Biochemist: Acidic side chains, arginines and exposed hydrophobic groups lie close together on this mostly helical site, so a binder has to cover nonpolar surface without stranding charges away from water. The target is a HEAT repeat domain-containing protein from Streptomyces, and the binder is an antibody Fv.

Target: MSRMPVSASLILEFVRNIAASDPRVRELAADQVTDLASSYSLTDGRVLTGVLATAALCEEDPAALEAQLNAIIQLGPLAEPDMVAILQALDVDELPGELGDYVRDILEG

Starting design: VH: QVQLQESGPGLVKPSQTLSLTCSFSGFSDTSVLYRVGWIRQPSGKGLEWLAHIIWDAQPLYNPSLKSRLTISKDTSKNQVSLKITSVTAADTAVYFCARFEFTEEPKFSWGQGTLVTVSS VL: DIQMTQSTSSLSASVGDRVTITCRASQSIGSALNWYQQKPGKAVKLLIYWADELQSGVPSRFSGSGSGTDYTLTISSLQQEDFATYFCQQFRLTSWTFGQGTKLEIK

A model of the two together, with the target as the first chain:
Amino acid sequence: MSRMPVSASLILEFVRNIAASDPRVRELAADQVTDLASSYSLTDGRVLTGVLATAALCEEDPAALEAQLNAIIQLGPLAEPDMVAILQALDVDELPGELGDYVRDILEG
Amino acid sequence: QVQLQESGPGLVKPSQTLSLTCSFSGFSDTSVLYRVGWIRQPSGKGLEWLAHIIWDAQPLYNPSLKSRLTISKDTSKNQVSLKITSVTAADTAVYFCARFEFTEEPKFSWGQGTLVTVSS
Amino acid sequence: DIQMTQSTSSLSASVGDRVTITCRASQSIGSALNWYQQKPGKAVKLLIYWADELQSGVPSRFSGSGSGTDYTLTISSLQQEDFATYFCQQFRLTSWTFGQGTKLEIK
């Protein structure tokens, strides 16, 4: 059982800010999702996973991308295979640093 | 412009509950992007975040104090309130209300603070 | 949670000096850091947001820098009105944590 459900207004704030025009806001939002990872319902976790995965496909800022992929990893079992499958579209060999490994880990887990 | 005004009891006896209210002026309805909450400062010491509430729903608390804290919002009065139970002398501080805007210019607006002394 | 450490609690300098104040986070905060000034009897004032963005109305002698875990506030030429206590604050996570403050005293 989750300890305390995250409110709908907070989920909507995260969704809005994951798609913000400023990459610093996108990075921050992903990290705040991570901070509360133990608190989501299955439904909210699926929503956040789908939004994060979609954002990662379009993300050009390496720090924001790392934060988004880490958030998916930290959501753990809430990051269900159908919600992360879209990440197969990423070219993992062109990702900076260890981010390709993050994507491989998400898709294989 | 948003103005924040703290109101508190001034003096509270040990073991009692400290109640604080933050009132807004120059403010219209809430936005999903604001957090309003409380920060305290003991004399000659640093700032300690206590709690905040995200526009009209989720309270978040400093984990070290969570068992003693309750934050609530009264939208009809434009007020955010904090209760701290079982106070001791360690709770003597200036208490600030603050509003955080989670946008591309993420900044705090601060009240002037209200001193609360815990003493018998 | 993220701890913010300002290792220097008090610093003395003269008008005209270049002053740096440091702040260290217990983990990377990705520039999600603000700097504040607090004068006795006055409200807390935002100086710098996002580690290096100057708040409107703040004199250009104030600047911020840093990344990861290590951040600095610089006053390029200290003025008499700059004696105050300076705090850093992280907003990377959902909690708000502050450094202990650095009191700047003018000789």
């Amino acid at each position: 059982m989750s300890r305390m459900p995250v409110s709908a207004s907070l989920i909507l704030e995260f969704v809005r800010n994951i798609a913000a025009s400023d990459p610093r806001v996108r990075e921050l939002a992903a990290d705040q999702v991570t901070d509360l990872a133990s608190s989501y319902s299955l439904t909210d976790g699926r929503v956040l996973t789908g939004v994060l995965a979609t954002a990662a496909l379009c993300e050009e800022d390496p720090a924001a991308l790392e934060a988004q992929l880490n958030a998916i990893i930290q959501l753990g079992p809430l990051a269900e295979p159908d919600m992360v499958a879209i990440l197969q579209a990423l070219d993992v060999d062109e990702l900076p640093g260890e981010l390709g490994d993050y994507v491989r880990d998400i898709l294989e887990g | 412009q948003v103005q924040l005004q703290e109101s508190g009891p001034g003096l509270v006896k040990p073991s009692q509950t400290l109640s604080l209210t933050c009132s807004f002026s120059g403010f219209s309805d809430t936005s999903v992007l604001y957090r309003v909450g409380w920060i305290r400062q003991p004399s000659g010491k640093g700032l300690e975040w206590l709690a905040h509430i995200i526009w009209d729903a989720q309270p978040l608390y400093n984990p070290s104090l969570k068992s003693r804290l309750t934050i609530s919002k009264d939208t009809s009065k434009n007020q955010v309130s904090l209760k701290i139970t079982s106070v001791t002398a360690a709770d003597t501080a200036v208490y600030f209300c603050a509003r955080f805007e989670f946008t591309e210019e993420p900044k705090f607006s601060w009240g002037q603070g209200t001193l609360v002394t815990v003493s018998s | 949670d993220i701890q913010m450490t300002q290792s220097t609690s008090s610093l003395s300098a003269s008008v005209g000096d270049r002053v740096t104040i440091t702040c260290r986070a217990s983990q990377s905060i990705g520039s999600a850091l603000n700097w504040y000034q607090q004068k006795p009897g006055k409200a807390v004032k935002l100086l710098i947001y996002w580690a290096d963005e100057l708040q409107s109305g703040v004199p250009s002698r104030f600047s911020g820098s840093g990344s990861g875990t290590d951040y600095t506030l610089t006053i390029s030429s200290l003025q008499q009105e700059d004696f105050a206590t300076y705090f850093c604050q992280q907003f990377r996570l959902t909690s708000w944590t502050f450094g202990q403050g650095t009191k700047l005293e003018i000789k």

Structural biologist: All structures and outcomes here are computed predictions, with no binding measurements behind them. Numbering runs sequentially along each chain, not by an antibody scheme. Binder residues carry a VH or VL label, and unlabelled residues belong to the target.

Biochemist: Each mutant is made from the best design so far and compared with it. What does VH Gln58Phe do to the starting design?

Structural biologist: It is predicted to improve binding and is carried forward. In CDR-H2, the glutamine rests against target Ser7 and hydrogen-bonds to its backbone. Phenylalanine gives up that bond but lies against Met4, Pro5, Val6 and Leu10. An aromatic ring probably suits this nonpolar patch, mostly on a target loop, better than an amide does.

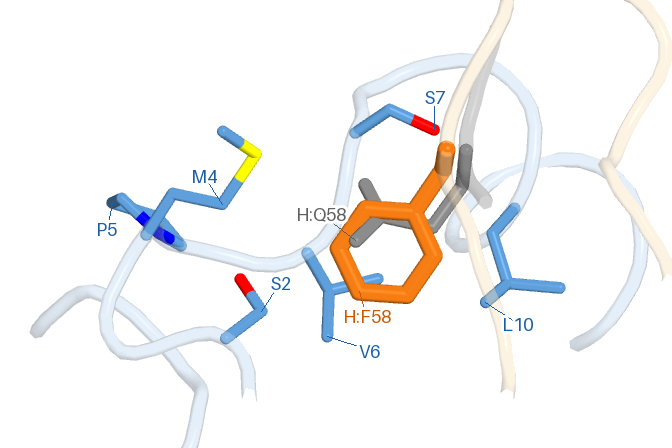
VH Gln58Phe, with the old side chain in gray, the new one in orange, and target residues including Met4, Pro5, Val6 and Leu10 in blue. Each close-up shows one of several predicted models, with close polar atoms joined by dashes; a bond that most other predictions lack is treated as absent in the text.

Biochemist: And VL Leu93Phe, in CDR-L3?

Structural biologist: Predicted binding is weaker, so leucine stays. Either residue touches Asp35 and makes a backbone hydrogen bond to Gln32. The losses are elsewhere: the backbone bond from VH Phe102 to Asn17, and the contact of VH Glu104 with Val25. The larger ring may slightly alter how the Fv sits.

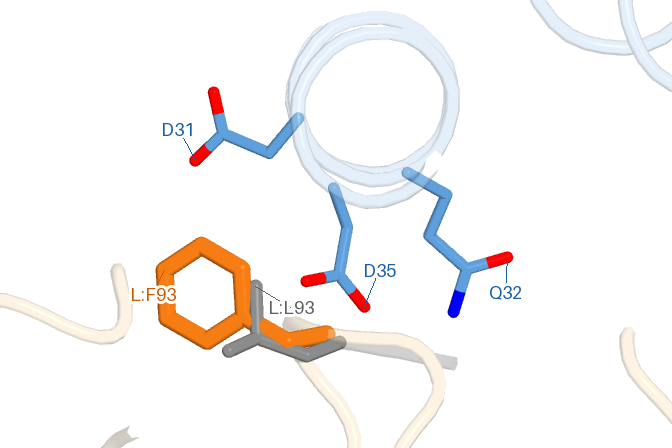
VL Leu93Phe beside target Asp31, Gln32 and Asp35.

Biochemist: What about VH Phe102Leu, in CDR-H3?

Structural biologist: The modelled interface improves, making this the best design so far. Phenylalanine touches Glu13, Asn17, Leu28, Ala29 and Gln32, whereas leucine keeps only the packing against Leu28. Its backbone, however, now hydrogen-bonds to Arg16 as well as Asn17. The smaller side chain may let the loop settle more favorably, even though VH Arg35 loses its bond to Gln32.

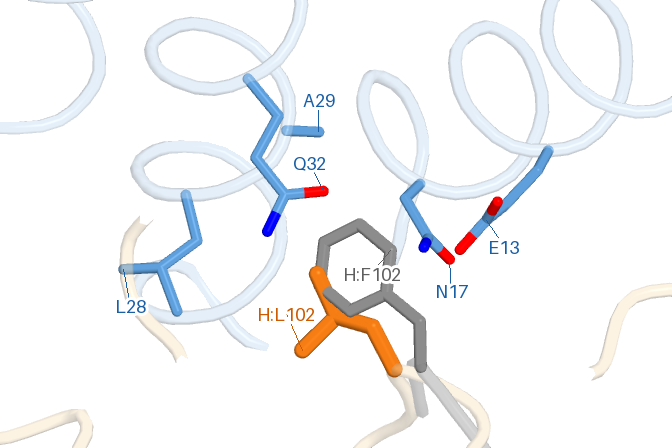
VH Phe102Leu among target Glu13, Asn17, Leu28, Ala29 and Gln32.

Biochemist: How does VH Asp56Phe/Thr103Ser with VL Ala32Met/Arg92Ile fare?

Structural biologist: It is predicted to be severely damaging and is dropped. Beforehand, VH Asp56 hydrogen-bonds to Ser7 and Ser9, VH Thr103 grazes the target, VL Ala32 meets Leu28, and VL Arg92 forms salt bridges with Glu27 and Asp31. The mutant cannot be placed reliably, so its contacts are unknown. Removing polar partners is a plausible cause, but no single substitution can be blamed.

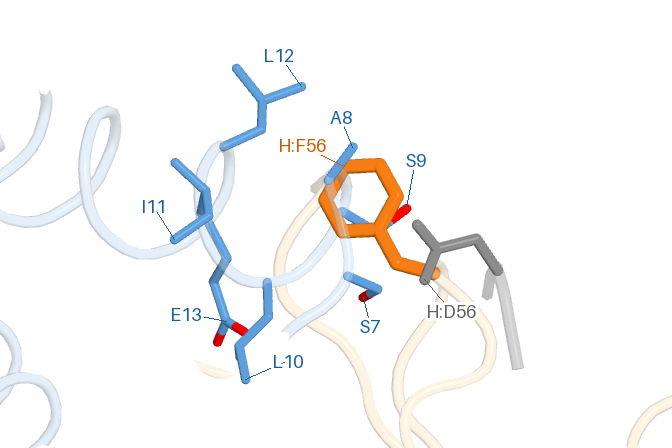
VH Asp56Phe, with the mutant laid onto the earlier design's pose, near target Ser7 to Glu13.

Biochemist: What happens with VH Leu33Ile/Arg35Ser/Ala57Gly plus VL Thr94Ser?

Structural biologist: The set is predicted to be tolerated, with no clear gain, and is not kept. The pose shifts. In CDR-H1, VH Ile33 retains only the contact with Glu13, and VH Ser35 lacks arginine's salt bridge to it. VH Gly57 brushes Met4, while VL Ser94 holds Asp35 but releases Gln32 and Leu36. New contacts, such as VH Phe58 with Leu36, may offset the losses.

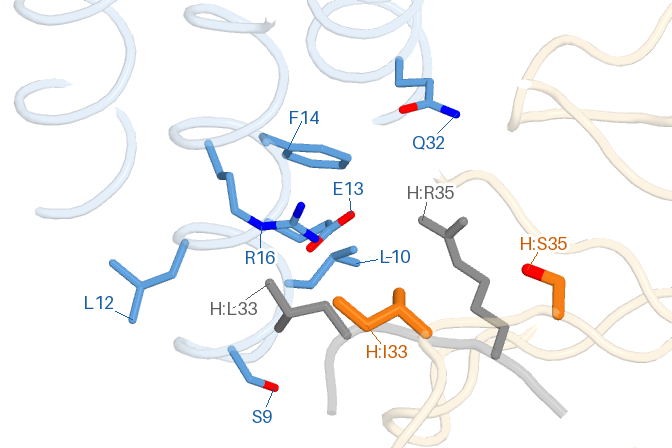
VH Leu33Ile/Arg35Ser near target Ser9, Leu12, Glu13 and Arg16.

Biochemist: And VH Leu33Ile alone?

Structural biologist: That is predicted to impair binding, so leucine remains. It reaches Ser9, Leu12, Glu13 and Arg16, while isoleucine reaches just Leu12 and Glu13. The backbone bond from VH Leu102 to Arg16 also goes. Branching closer to the backbone seems to fit this helix face less well.

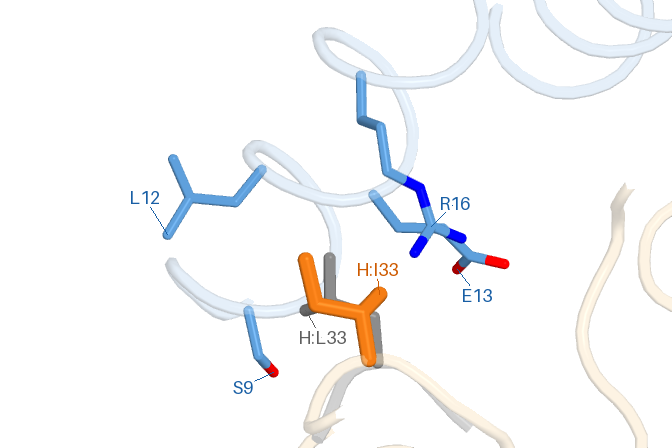
VH Leu33Ile against target Ser9, Leu12, Glu13 and Arg16.

Biochemist: What does VH Thr103Gly do in CDR-H3?

Structural biologist: The modelled interface deteriorates sharply, and threonine stays. It only skims Arg16 and Val25, and glycine still skims Val25, so direct contacts explain little. However, VH Glu101 loses its salt bridge to Arg16, and VH Leu33 leaves Leu12 and Arg16. Glycine's flexibility may unsettle the loop.

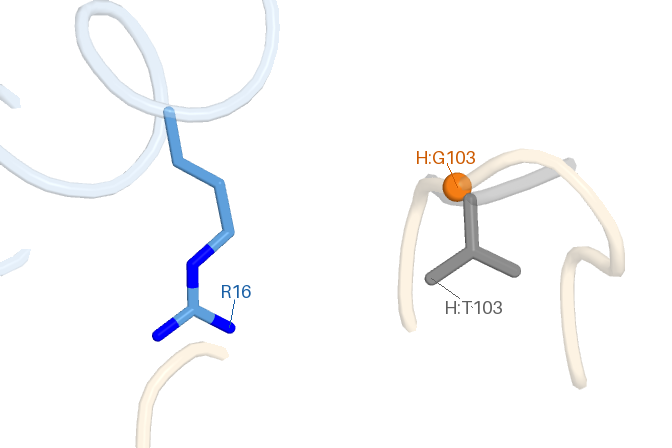
VH Thr103Gly near target Arg16.

Biochemist: What about VH Arg35Asn/Asp56Leu/Phe58Leu with VL Leu93Val?

Structural biologist: Predicted binding is far weaker, and the set is discarded. The original residues supply, respectively, the Glu13 salt bridge, hydrogen bonds to Ser7 and Ser9, cover for the Met4 patch, and packing against Asp35. No trustworthy pose emerges for the mutant, so the individual effects cannot be separated.

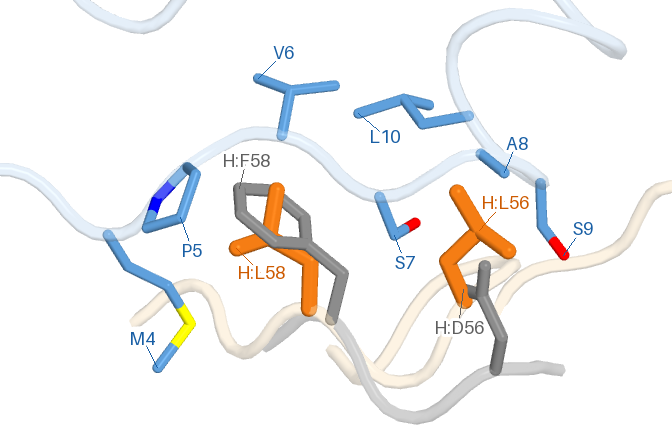
VH Asp56Leu/Phe58Leu, with the mutant laid onto the earlier design's pose, beside target Met4 to Leu10.

Biochemist: And VL Arg92Thr, in CDR-L3?

Structural biologist: This mutant is predicted to bind much more weakly, so arginine is retained. It lies along Glu27 and Leu28, pairs with the carboxylates of Glu27 and Asp31, and makes a backbone bond to Gln32. Threonine makes no lasting contact. This acidic stretch appears to need a long, positively charged partner.

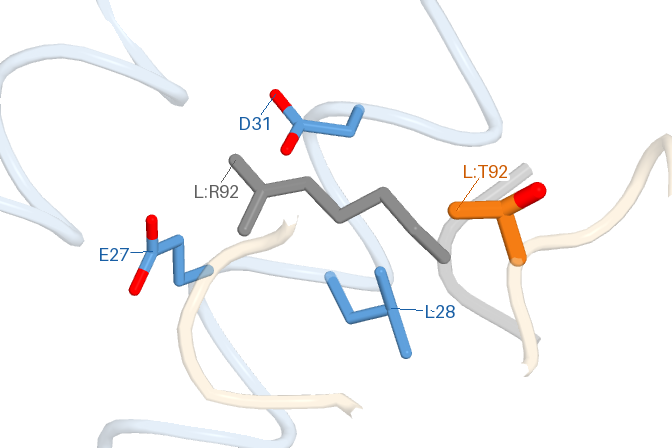
VL Arg92Thr facing target Glu27, Leu28 and Asp31.

Biochemist: How does VH Val32Thr/Arg35Ser/Trp55Asn with VL Thr94Ser fare?

Structural biologist: It is predicted to bind more tightly and becomes the best design so far. VH Thr32 grazes Glu13 and Arg16, where valine has no stable contact. VH Ser35 gives up the Glu13 salt bridge, and VH Asn55 trades tryptophan's packing against Ser9 for light contact with Leu10 and Glu13. VL Ser94 keeps its backbone bond to Asp35 but leaves Gln32 and Leu36.

The pose shifts: VH Leu33 withdraws from Ser9, Leu12 and Glu13, while VH Phe58 gains Leu36 and Ser39, and VH Leu102 gains Val25. The benefit may come from this reseating, and it belongs to the set as a whole.

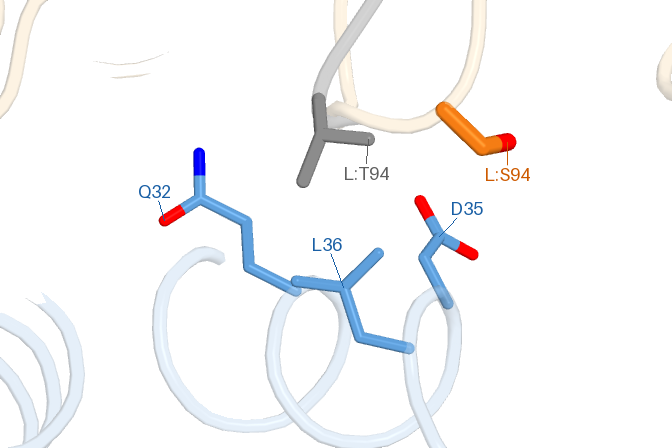
VL Thr94Ser beside target Gln32, Asp35 and Leu36.

Biochemist: What does VH Ala57Val do in CDR-H2?

Structural biologist: Predicted binding is essentially unchanged, and alanine stays. Alanine brushes Met4, and valine brushes Ser7 as well. VH Thr32 gains a hydrogen bond to Glu13, while VH Leu102 loses Val25. The position seems to lie at the rim, with room to spare.

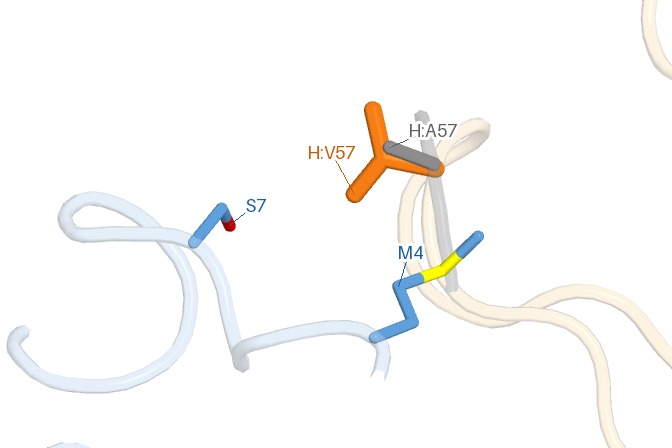
VH Ala57Val near target Met4 and Ser7.

Biochemist: And VL Leu93Gly?

Structural biologist: It is predicted to be highly damaging and is not adopted. In the current pose, leucine nestles against Phe14, Gln32, Asp35 and Leu36, with a backbone bond to Asp35. Glycine hardly reaches Asp35, and neighboring VL Arg92 loses its backbone bond to Gln32 and the salt bridge it now makes with Asp35. Leucine probably both covers hydrophobic surface and steadies the loop.

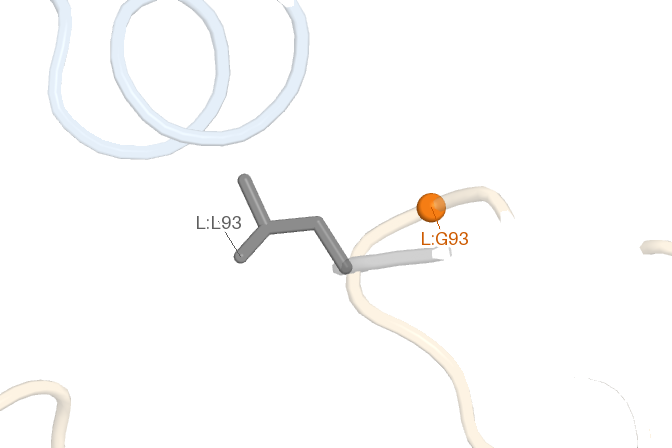
VL Leu93Gly, with the old binder laid onto the new pose and no target residue close enough to be drawn.

Biochemist: What about VL Ala32Thr, in CDR-L1?

Structural biologist: The substitution is predicted to be tolerated, without enough benefit to keep. Both side chains only graze Leu28. VH Pro106 picks up contact with Leu28 as VL Trp50 loses it, so the surrounding rearrangements may roughly cancel.

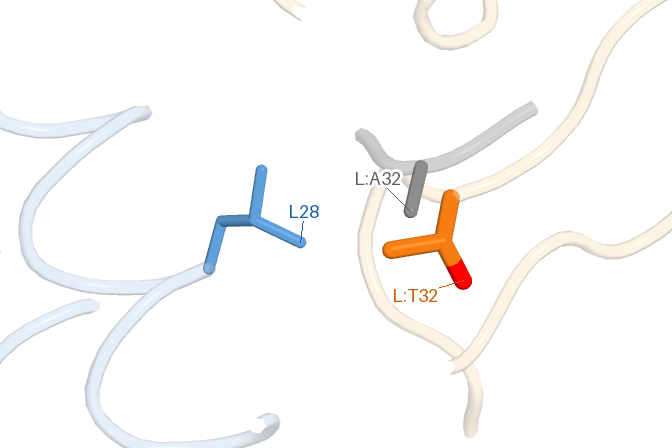
VL Ala32Thr next to target Leu28.

Biochemist: What happens with VL Leu93Val on its own?

Structural biologist: The modelled interface deteriorates badly, so leucine stays. Valine loses the packing against Phe14, Gln32 and Leu36 and scarcely touches Asp35, while VL Arg92 again loses its bonds to Gln32 and Asp35. Taken with glycine, and with phenylalanine in the earlier pose, this suggests that leucine's length and shape matter beyond hydrophobicity alone.

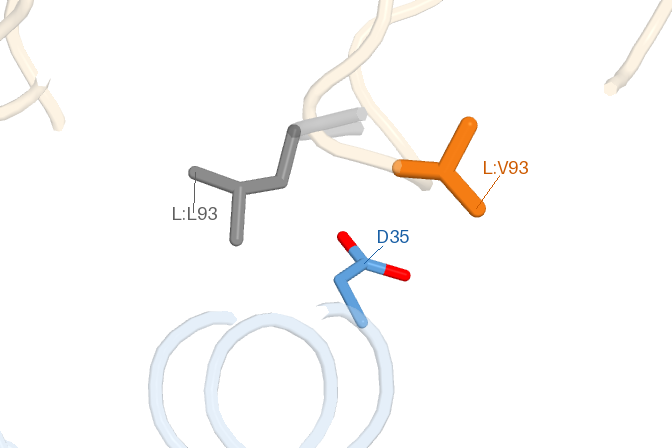
VL Leu93Val near target Asp35, with the old binder laid onto the new pose.

Biochemist: And next door, VL Ser94Ile?

Structural biologist: It is predicted to impair binding greatly, and serine remains. Isoleucine preserves the backbone bond to Asp35 and adds packing against Gln32 and Leu36. But VL Arg92 pairs with Glu27 and loses its bonds to Gln32 and Asp35. The added bulk may displace the loop, costing more than the new packing returns.

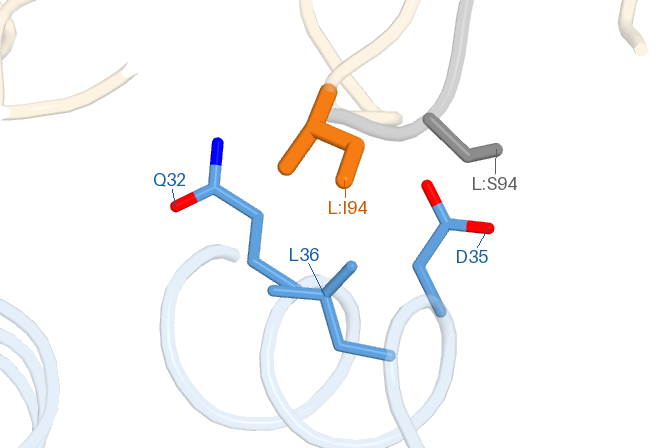
VL Ser94Ile against target Gln32, Asp35 and Leu36.

Biochemist: What does VL Arg92Gln do?

Structural biologist: Predicted binding is much weaker, so arginine is kept. Its salt bridges to Asp31 and Asp35 and its backbone bond to Gln32 give way to a glancing contact with Asp35. Glutamine is fairly long and polar but neutral, which, alongside the threonine result, points to charge as important here.

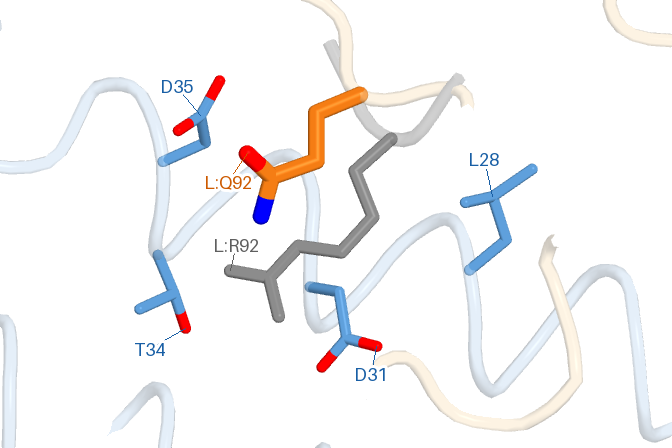
VL Arg92Gln facing target Leu28, Asp31, Thr34 and Asp35.

Biochemist: How about VL Trp50Asp, in CDR-L2?

Structural biologist: The mutant is predicted to bind far more weakly and is set aside. Tryptophan spreads over Arg24, Val25 and Leu28. Aspartate might in principle pair with Arg24, yet it finds no stable contact, and the salt bridge from VL Glu53 to Arg24 disappears too. A small carboxylate presumably cannot replace a broad ring on this surface.

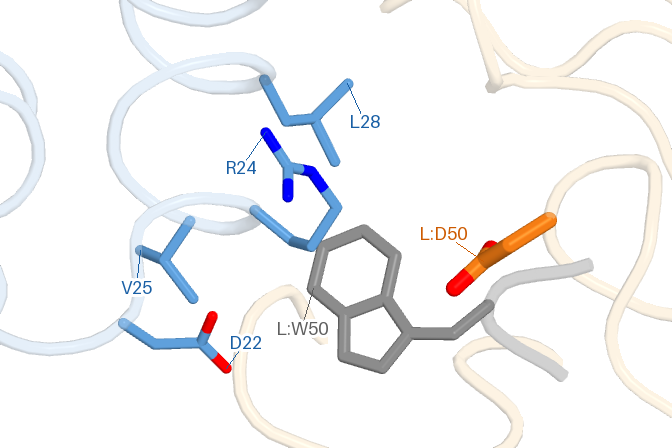
VL Trp50Asp near target Asp22, Arg24, Val25 and Leu28.

Biochemist: And VH Phe100Arg with VL Ser31Asp/Trp50Met/Ser94Phe?

Structural biologist: The combination is predicted to be very damaging and is not carried forward. The pose shifts, and VH Arg100, like the phenylalanine it replaces, only brushes the target. VL Asp31 adds a salt bridge to Arg24, and VL Phe94 reaches Phe14, Gln32 and Leu36. However, VL Met50 lacks tryptophan's contacts with Val25 and Leu28, and VL Arg92 loses its bonds to Gln32 and Asp35. Those losses echo the single substitutions at VL positions 50 and 94, though the blame cannot be apportioned.

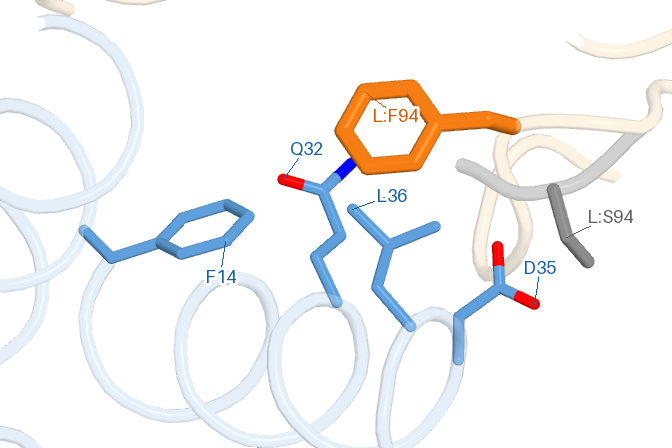
VL Ser94Phe among target Phe14, Gln32, Asp35 and Leu36.

Biochemist: Which design comes out best overall?

Structural biologist: The one carrying VH Val32Thr/Arg35Ser/Trp55Asn/Gln58Phe/Phe102Leu and VL Thr94Ser. Its predicted binding is far stronger than the starting design's, and its interface is modelled with confidence.

Final design: VH: QVQLQESGPGLVKPSQTLSLTCSFSGFSDTSTLYSVGWIRQPSGKGLEWLAHIINDAFPLYNPSLKSRLTISKDTSKNQVSLKITSVTAADTAVYFCARFELTEEPKFSWGQGTLVTVSS VL: DIQMTQSTSSLSASVGDRVTITCRASQSIGSALNWYQQKPGKAVKLLIYWADELQSGVPSRFSGSGSGTDYTLTISSLQQEDFATYFCQQFRLSSWTFGQGTKLEIK

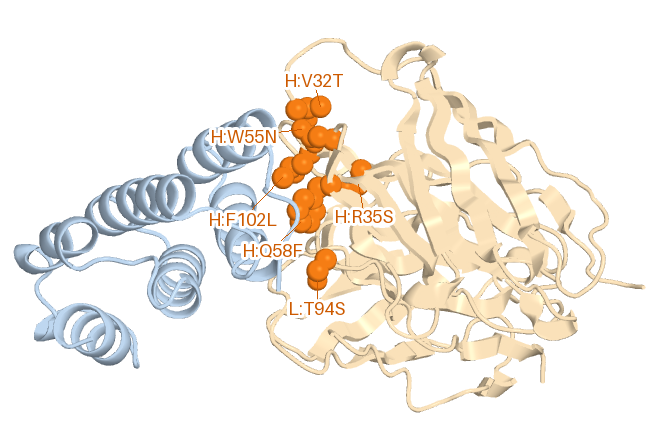
The whole final complex, with the target in pale blue, the binder in pale orange and side chains that differ from the start as orange spheres.

Biochemist: So what does this target want from a binder?

Structural biologist: The predictions favor a closely fitted CDR-L3: VL Arg92 to pair with target Asp31 and Asp35, VL Leu93 to cover Phe14 and Leu36, and a small residue such as VL Ser94 bonding to Asp35 through its backbone. They also favor aromatic rings on the nonpolar patches. VH Phe58 covers Met4, Pro5, Val6 and Leu36, while VL Trp50 covers Arg24, Val25 and Leu28, with VL Glu53 answering the charge of Arg24. In CDR-H3, they prefer leucine to phenylalanine at VH position 102.

They argue against neutral residues at VL position 92, shorter or aromatic ones at VL 93, bulky hydrophobic ones at VL 94, aspartate at VL 50 and glycine at VH 103. The lightly engaged VH 57 and VL 32 accept modest changes, but with no predicted gain.